# Mutating a nanobody against a bacterial S4 domain protein

The target is a bacterial RNA-binding S4 domain-containing protein.

Target sequence: MAKVFQLAREDIRLDALLKEAGIASSGGEAKHLIQSGQVRVDGAVELRRSTRLGPGMTVRVGPHELRLAGPPASPTP

Starting nanobody, numbered sequentially: QVQLVESGGGLVQAEGSLRLSCLVSGDTFSDSYLGWYRQAPGKQREFVARINPGGGTNYADSVRGRFTISKDNSKKTLYLQMGSLQPEDTAVYYCRLASDRVYWGQGTQVTVSS

A model of the two together, with the target as the first chain:
Amino acid sequence: MAKVFQLAREDIRLDALLKEAGIASSGGEAKHLIQSGQVRVDGAVELRRSTRLGPGMTVRVGPHELRLAGPPASPTP
Amino acid sequence: QVQLVESGGGLVQAEGSLRLSCLVSGDTFSDSYLGWYRQAPGKQREFVARINPGGGTNYADSVRGRFTISKDNSKKTLYLQMGSLQPEDTAVYYCRLASDRVYWGQGTQVTVSS
Repeated sequence: MAKVFQLAREDIRLDALLKEAGIASSGGEAKHLIQSGQVRVDGAVELRRSTRLGPGMTVRVGPHELRLAGPPASPTP
Repeated sequence: QVQLVESGGGLVQAEGSLRLSCLVSGDTFSDSYLGWYRQAPGKQREFVARINPGGGTNYADSVRGRFTISKDNSKKTLYLQMGSLQPEDTAVYYCRLASDRVYWGQGTQVTVSS
């Protein structure tokens, strides 16, 4: 079952996501997970730690699966 | 710099079809996550469809089976084929490109009349 991760903003860096979700304990660990090919975004391996993720995307790392939900209703342009 | 320009919106009858296009300028197209979002009046912008760099696709439950996302890397163009349109699909549709930065188009209006 994918766990829903509620975004605080319109997007998040992949490495920041892993830290905020508690999957990685540090930026270095997040970098390692990503650059060693252990992270999938929407089913494809993603090696770029700075890739911006947004609502509706799914991230899988080992047993963890996150589905990103958009931020709470907020003012838009 | 990356720019996104949507086209193909308009007025269509319920059960009709439209095809949206998003022309992307810049060198990052094939390696980027590309998607469509929509915003109806008074509502939050919501995810519609996405295609990842490897070609895999994902859809919001509300459009699955009716909409098809695709891309043409040589033309740097993202498409959204919308079928079986309903009044609830009325919104401004936005193209989004994400790599290490996020870019949005200015949007194209889709209006579905009953």

All structures and binding effects described here are computed predictions, and none has been measured.

1. Y33N, in the binder's CDR1, is predicted to impair binding severely. The tyrosine packs against target V41, T51 and M57 and hydrogen-bonds to target E46, whereas the asparagine variant has no reliable bound model. Asparagine is probably too short and polar to replace the ring. The starting sequence remains the working design.

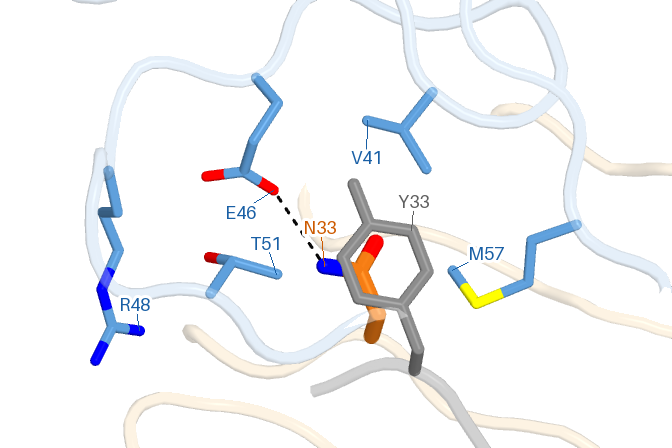
Y33N beside target V41, E46, T51 and M57, with the old side chain gray, the new one orange and target residues blue. The close-ups each come from a single predicted structure, whose polar contacts are dashed; the text follows the consensus of the predictions, so the two can differ.

2. P53L, in CDR2, is predicted to be neutral. Proline only grazes target R48, and leucine brushes target A44, E46 and R48, while binder N52 gains packing against target D42 and A44. These additions bring no clear advantage, so proline stays.

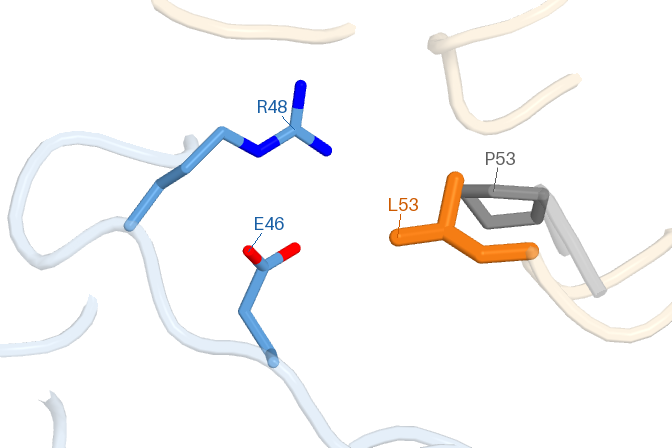
P53L near target E46 and R48.

3. Y33M is predicted to be strongly deleterious. Methionine could in principle suit the nonpolar surfaces of target V41 and M57, yet the binder cannot be placed with confidence. Hydrophobicity alone seems insufficient: the site may need tyrosine's flat ring, its hydrogen bond to target E46, or both.

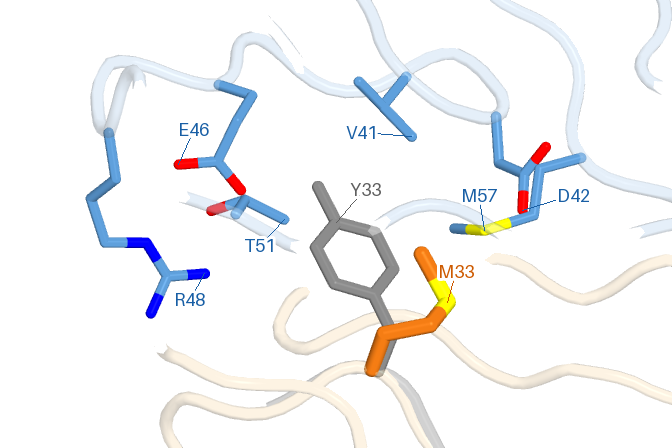
Y33M, overlaid on the working design's pose, with target V41, E46, T51 and M57.

4. V102H, in CDR3, is predicted to impair binding greatly. Valine packs against target D11 and R52, and with histidine no convincing complex emerges. Even charged residues offer carbon surfaces for packing, which a compact aliphatic group may fit better than a polar ring.

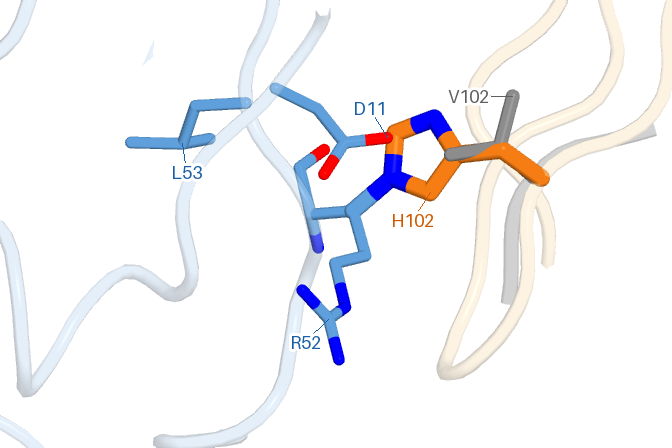
V102H beside target D11, R52 and L53.

5. Y33G with the CDR3 mutation D100E is predicted to be highly deleterious, and the binding mode becomes uncertain. Glycine removes the whole side chain that lies against target V41, T51 and M57. Binder D100 bonds to target R52 through its backbone, which glutamate also has, so the missing tyrosine is the likelier cause.

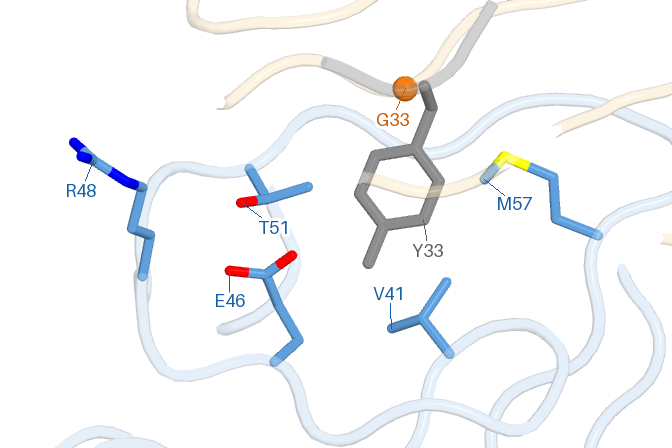
Y33G with target V41, E46, T51 and M57.

6. Together, N52W in CDR2 and V102H are predicted to impair binding severely. Binder N52 hydrogen-bonds to the backbone of target D42, and binder V102 rests on target D11 and R52; their replacements yield no dependable pose. Because V102H is already damaging alone, this says little about tryptophan.

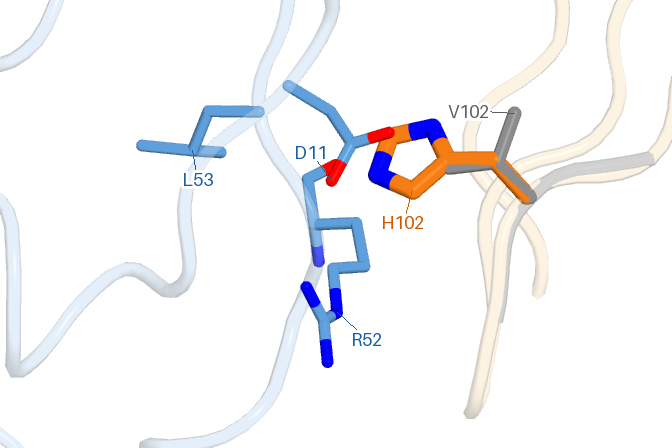
V102H, superimposed on the working design's pose, near target D11, R52 and L53.

7. The combination of D31T and Y33H in CDR1 with R96Q in CDR3 is predicted to be strongly deleterious. In the working design, the backbone of D31 bonds to target R48, and binder R96 skims target E10, D11 and R52 through G54. The variant has no trustworthy bound structure. Histidine may be an inadequate substitute for tyrosine despite being aromatic, but the three effects cannot be separated.

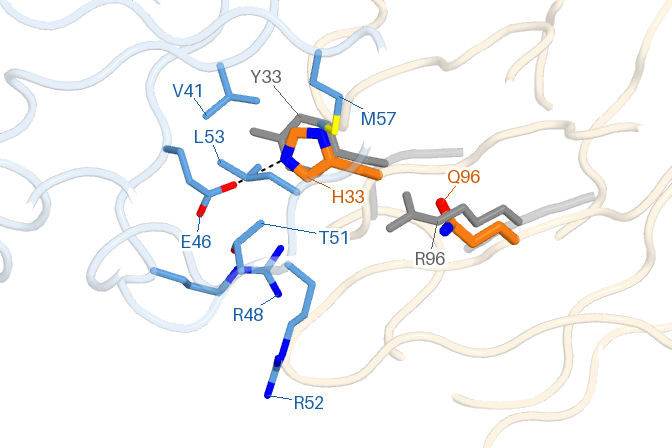
Y33H and R96Q among target V41, E46, T51, R52, L53 and M57.

8. A98Y and V102Y, both in CDR3, are predicted to impair binding sharply. Alanine lightly touches target R52, against which the valine also packs. With two tyrosines the binder finds no well-defined placement, perhaps because the rings crowd a surface that accommodates small side chains.

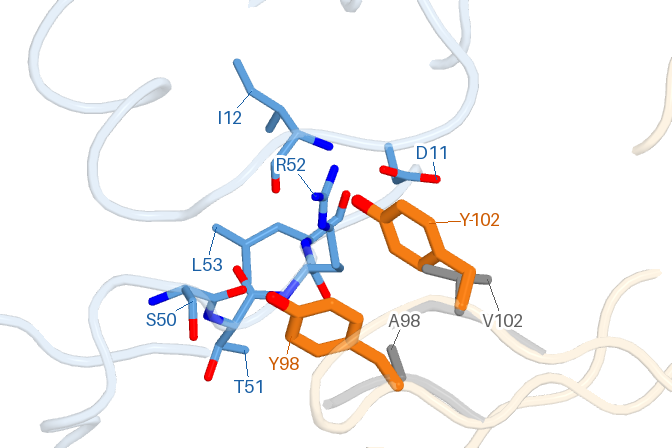
A98Y and V102Y, overlaid on the working design's pose, with target D11, T51, R52 and L53.

9. D31L with the CDR3 mutations S99R and D100G is predicted to be severely deleterious. All three original residues hydrogen-bond through their backbones, D31 to target R48 and the others to target R52. No reliable complex remains to inspect. Backbone bonds depend on loop shape, which a bulky arginine or a flexible glycine could disturb.

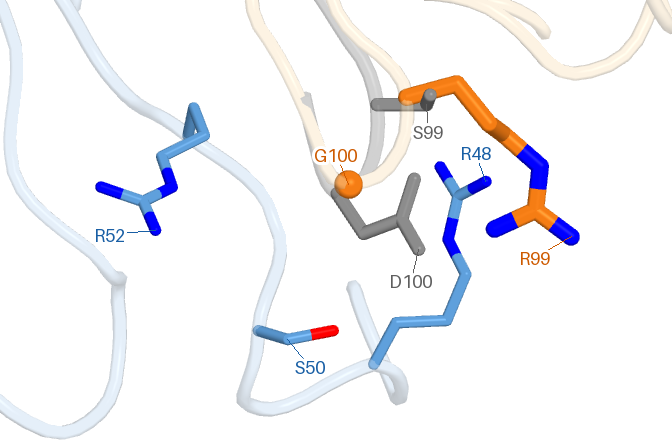
S99R and D100G, placed on the working design's pose, near target R48, S50 and R52.

10. N52R and N58T, both in CDR2, are predicted to improve binding. Binder R52 keeps the hydrogen bond to the backbone of target D42 and adds packing against target D42 and A44. Binder N58 grazes target D42 and G56, while threonine grazes only D42. Arginine's longer chain plausibly helps by covering more surface, although this pair does not isolate it. The variant becomes the working design.

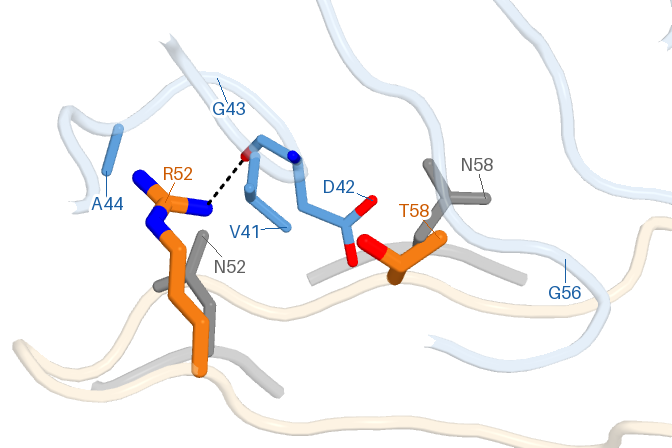
N52R and N58T beside target D42, A44 and G56.

11. R50N and R52Q in CDR2, with R101H in CDR3, are predicted to be beneficial. Binder R50 forms a salt bridge with target D42, bonds to the backbone of target P55 and G56, and packs against target M57; asparagine makes just a hydrogen bond to D42. Binder Q52 retains the bond to that residue's backbone but loses arginine's packing, and position 101 stays marginal to target R52.

Elsewhere, binder Q44 gains a hydrogen bond to the backbone of target P71, and binder F47 and T58 settle against target P55 and D42, respectively. A smaller residue at 50 may let the surrounding surface seat better, though no single mutation can take the credit. All three are carried forward.

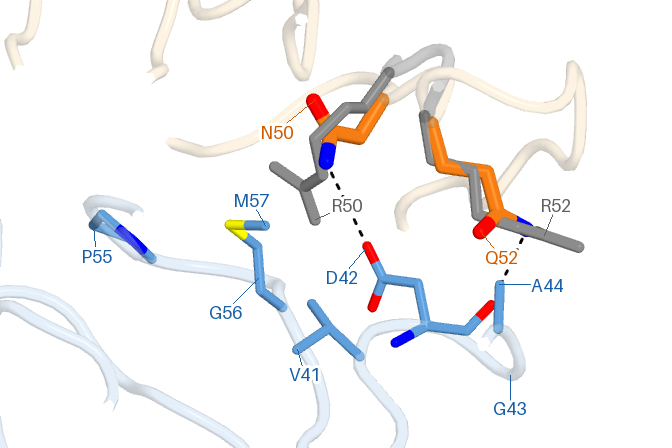
R50N and R52Q with target D42, A44, P55, G56 and M57.

12. T58I, A98T and V102M are jointly predicted to impair binding greatly. Isoleucine preserves the packing against target D42. Binder T98 keeps alanine's contact with target R52, adding a bond to its backbone and packing against target M57. Binder M102 holds target D11 but trades target R52 for G54, and binder Q52 gains contact with target A44. However, framework residues Q44 and F47 lose their bond to target P71 and packing on target P55. The local gains may come at the expense of the overall fit, and the working design is unchanged.

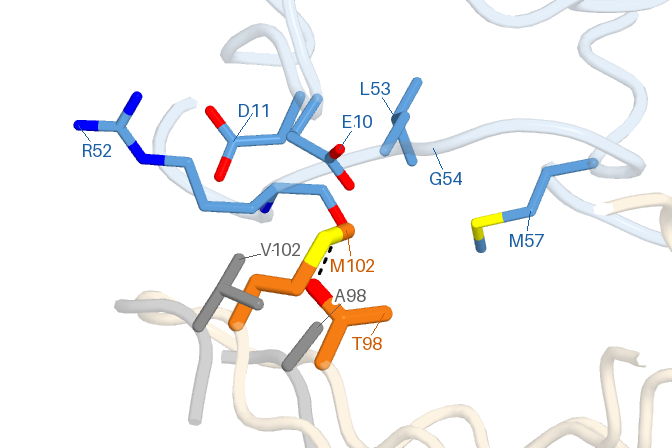
A98T and V102M near target D11, R52, G54 and M57.

13. Q52K, S99Q and V102R together are predicted to be highly deleterious. The original residues bond to the backbones of target D42 and R52 and pack against target D11 and R52, but the variant's contacts cannot be assigned confidently. Arginine at 102 could crowd or repel target R52, so lysine at binder position 52 cannot be judged separately.

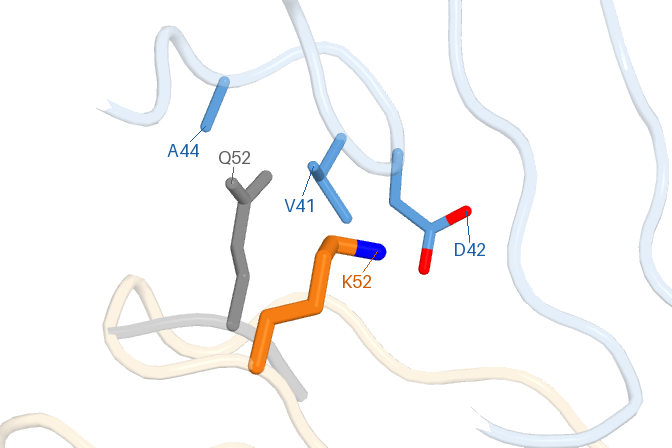
Q52K beside target V41, D42 and A44.

14. D31N with N50L is predicted to impair binding severely. Binder N31 preserves the backbone bond to target R48. Leucine packs against target M57 but gives up asparagine's hydrogen bond to target D42, and binder T58 also loses its packing there. Depriving that carboxylate of a polar partner is the most plausible cost.

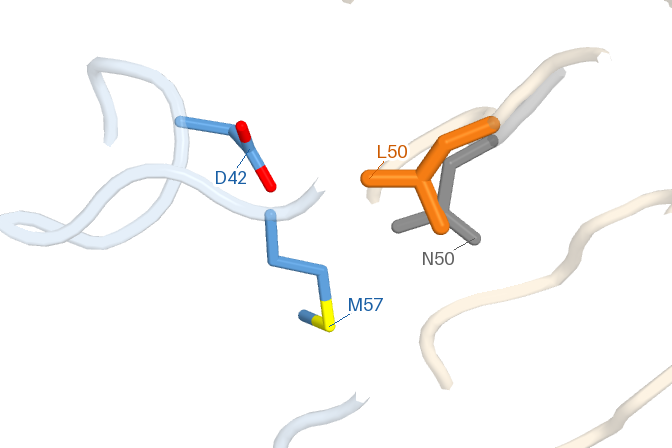
N50L with target D42 and M57.

15. Q52R alone is predicted to be beneficial. Like glutamine, arginine bonds to the backbone of target D42, and it also restores packing against target D42 and A44. This single mutation isolates arginine's advantage, which probably reflects its reach and perhaps its positive charge near an acidic residue. It joins the working design.

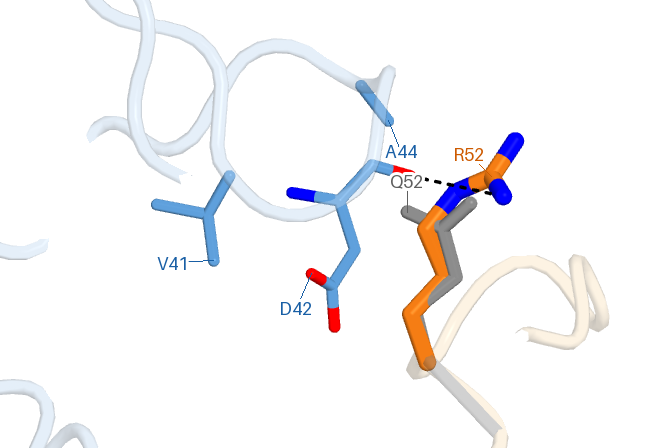
Q52R beside target V41, D42 and A44.

16. N50Y and G54N in CDR2, with H101R, are predicted to be neutral. Tyrosine keeps a hydrogen bond to target D42 and adds packing against target D42 and M57. Binder N54 brushes target A44, where glycine has no steady contact, and position 101 still only grazes target R52. Binder Y33 gains packing on target E46, while binder R52 loses it on target A44. Position 50 thus seems to tolerate bulk if the hydrogen bond survives. These mutations are not kept.

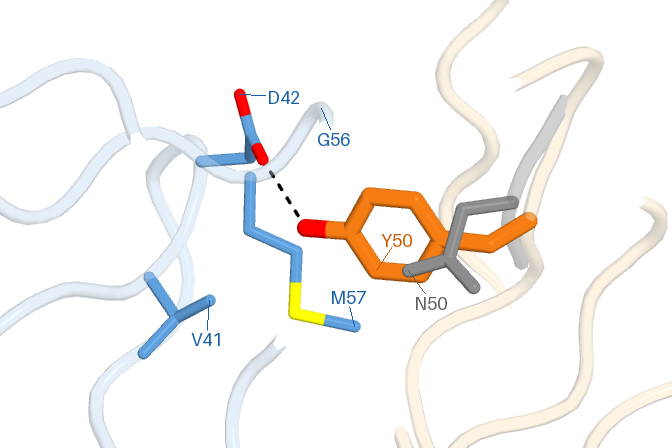
N50Y among target V41, D42, G56 and M57.

The best design overall is variant 15, which carries R50N, N52R, N58T and R101H relative to the start and is predicted to bind much better.

Final sequence: QVQLVESGGGLVQAEGSLRLSCLVSGDTFSDSYLGWYRQAPGKQREFVANIRPGGGTTYADSVRGRFTISKDNSKKTLYLQMGSLQPEDTAVYYCRLASDHVYWGQGTQVTVSS

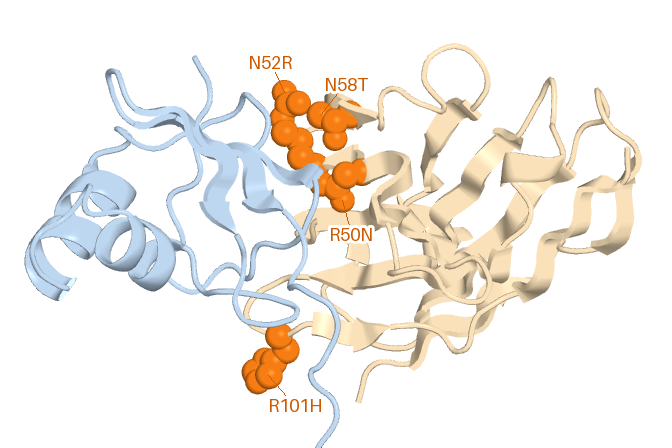
The final complex, with the target pale blue, the binder pale orange and side chains that differ from the start as orange spheres.

For this target, the predictions favor keeping binder Y33, whose ring covers target V41, T51 and M57 while its hydroxyl can bond to target E46. They also favor compact, nonpolar V102 against target D11 and R52, with small A98 nearby. Every variant that replaces Y33 or V102 is predicted to be strongly deleterious. Around target D42, the preference is for a hydrogen-bond donor such as asparagine at binder position 50 and arginine at 52. Binder T58 packs alongside them, although neither it nor H101 is tested alone.

The favored model also keeps backbone bonds from binder D31 to target R48 and from binder S99 and D100 to target R52. The framework contributes too: Y37 and F47 meet target P55, Q44 bonds to target P71, and W104 bonds to target E10. The predictions argue against a purely hydrophobic residue at binder position 50, bulky replacements at 98 and 102, and new loop contacts that come at the cost of framework ones.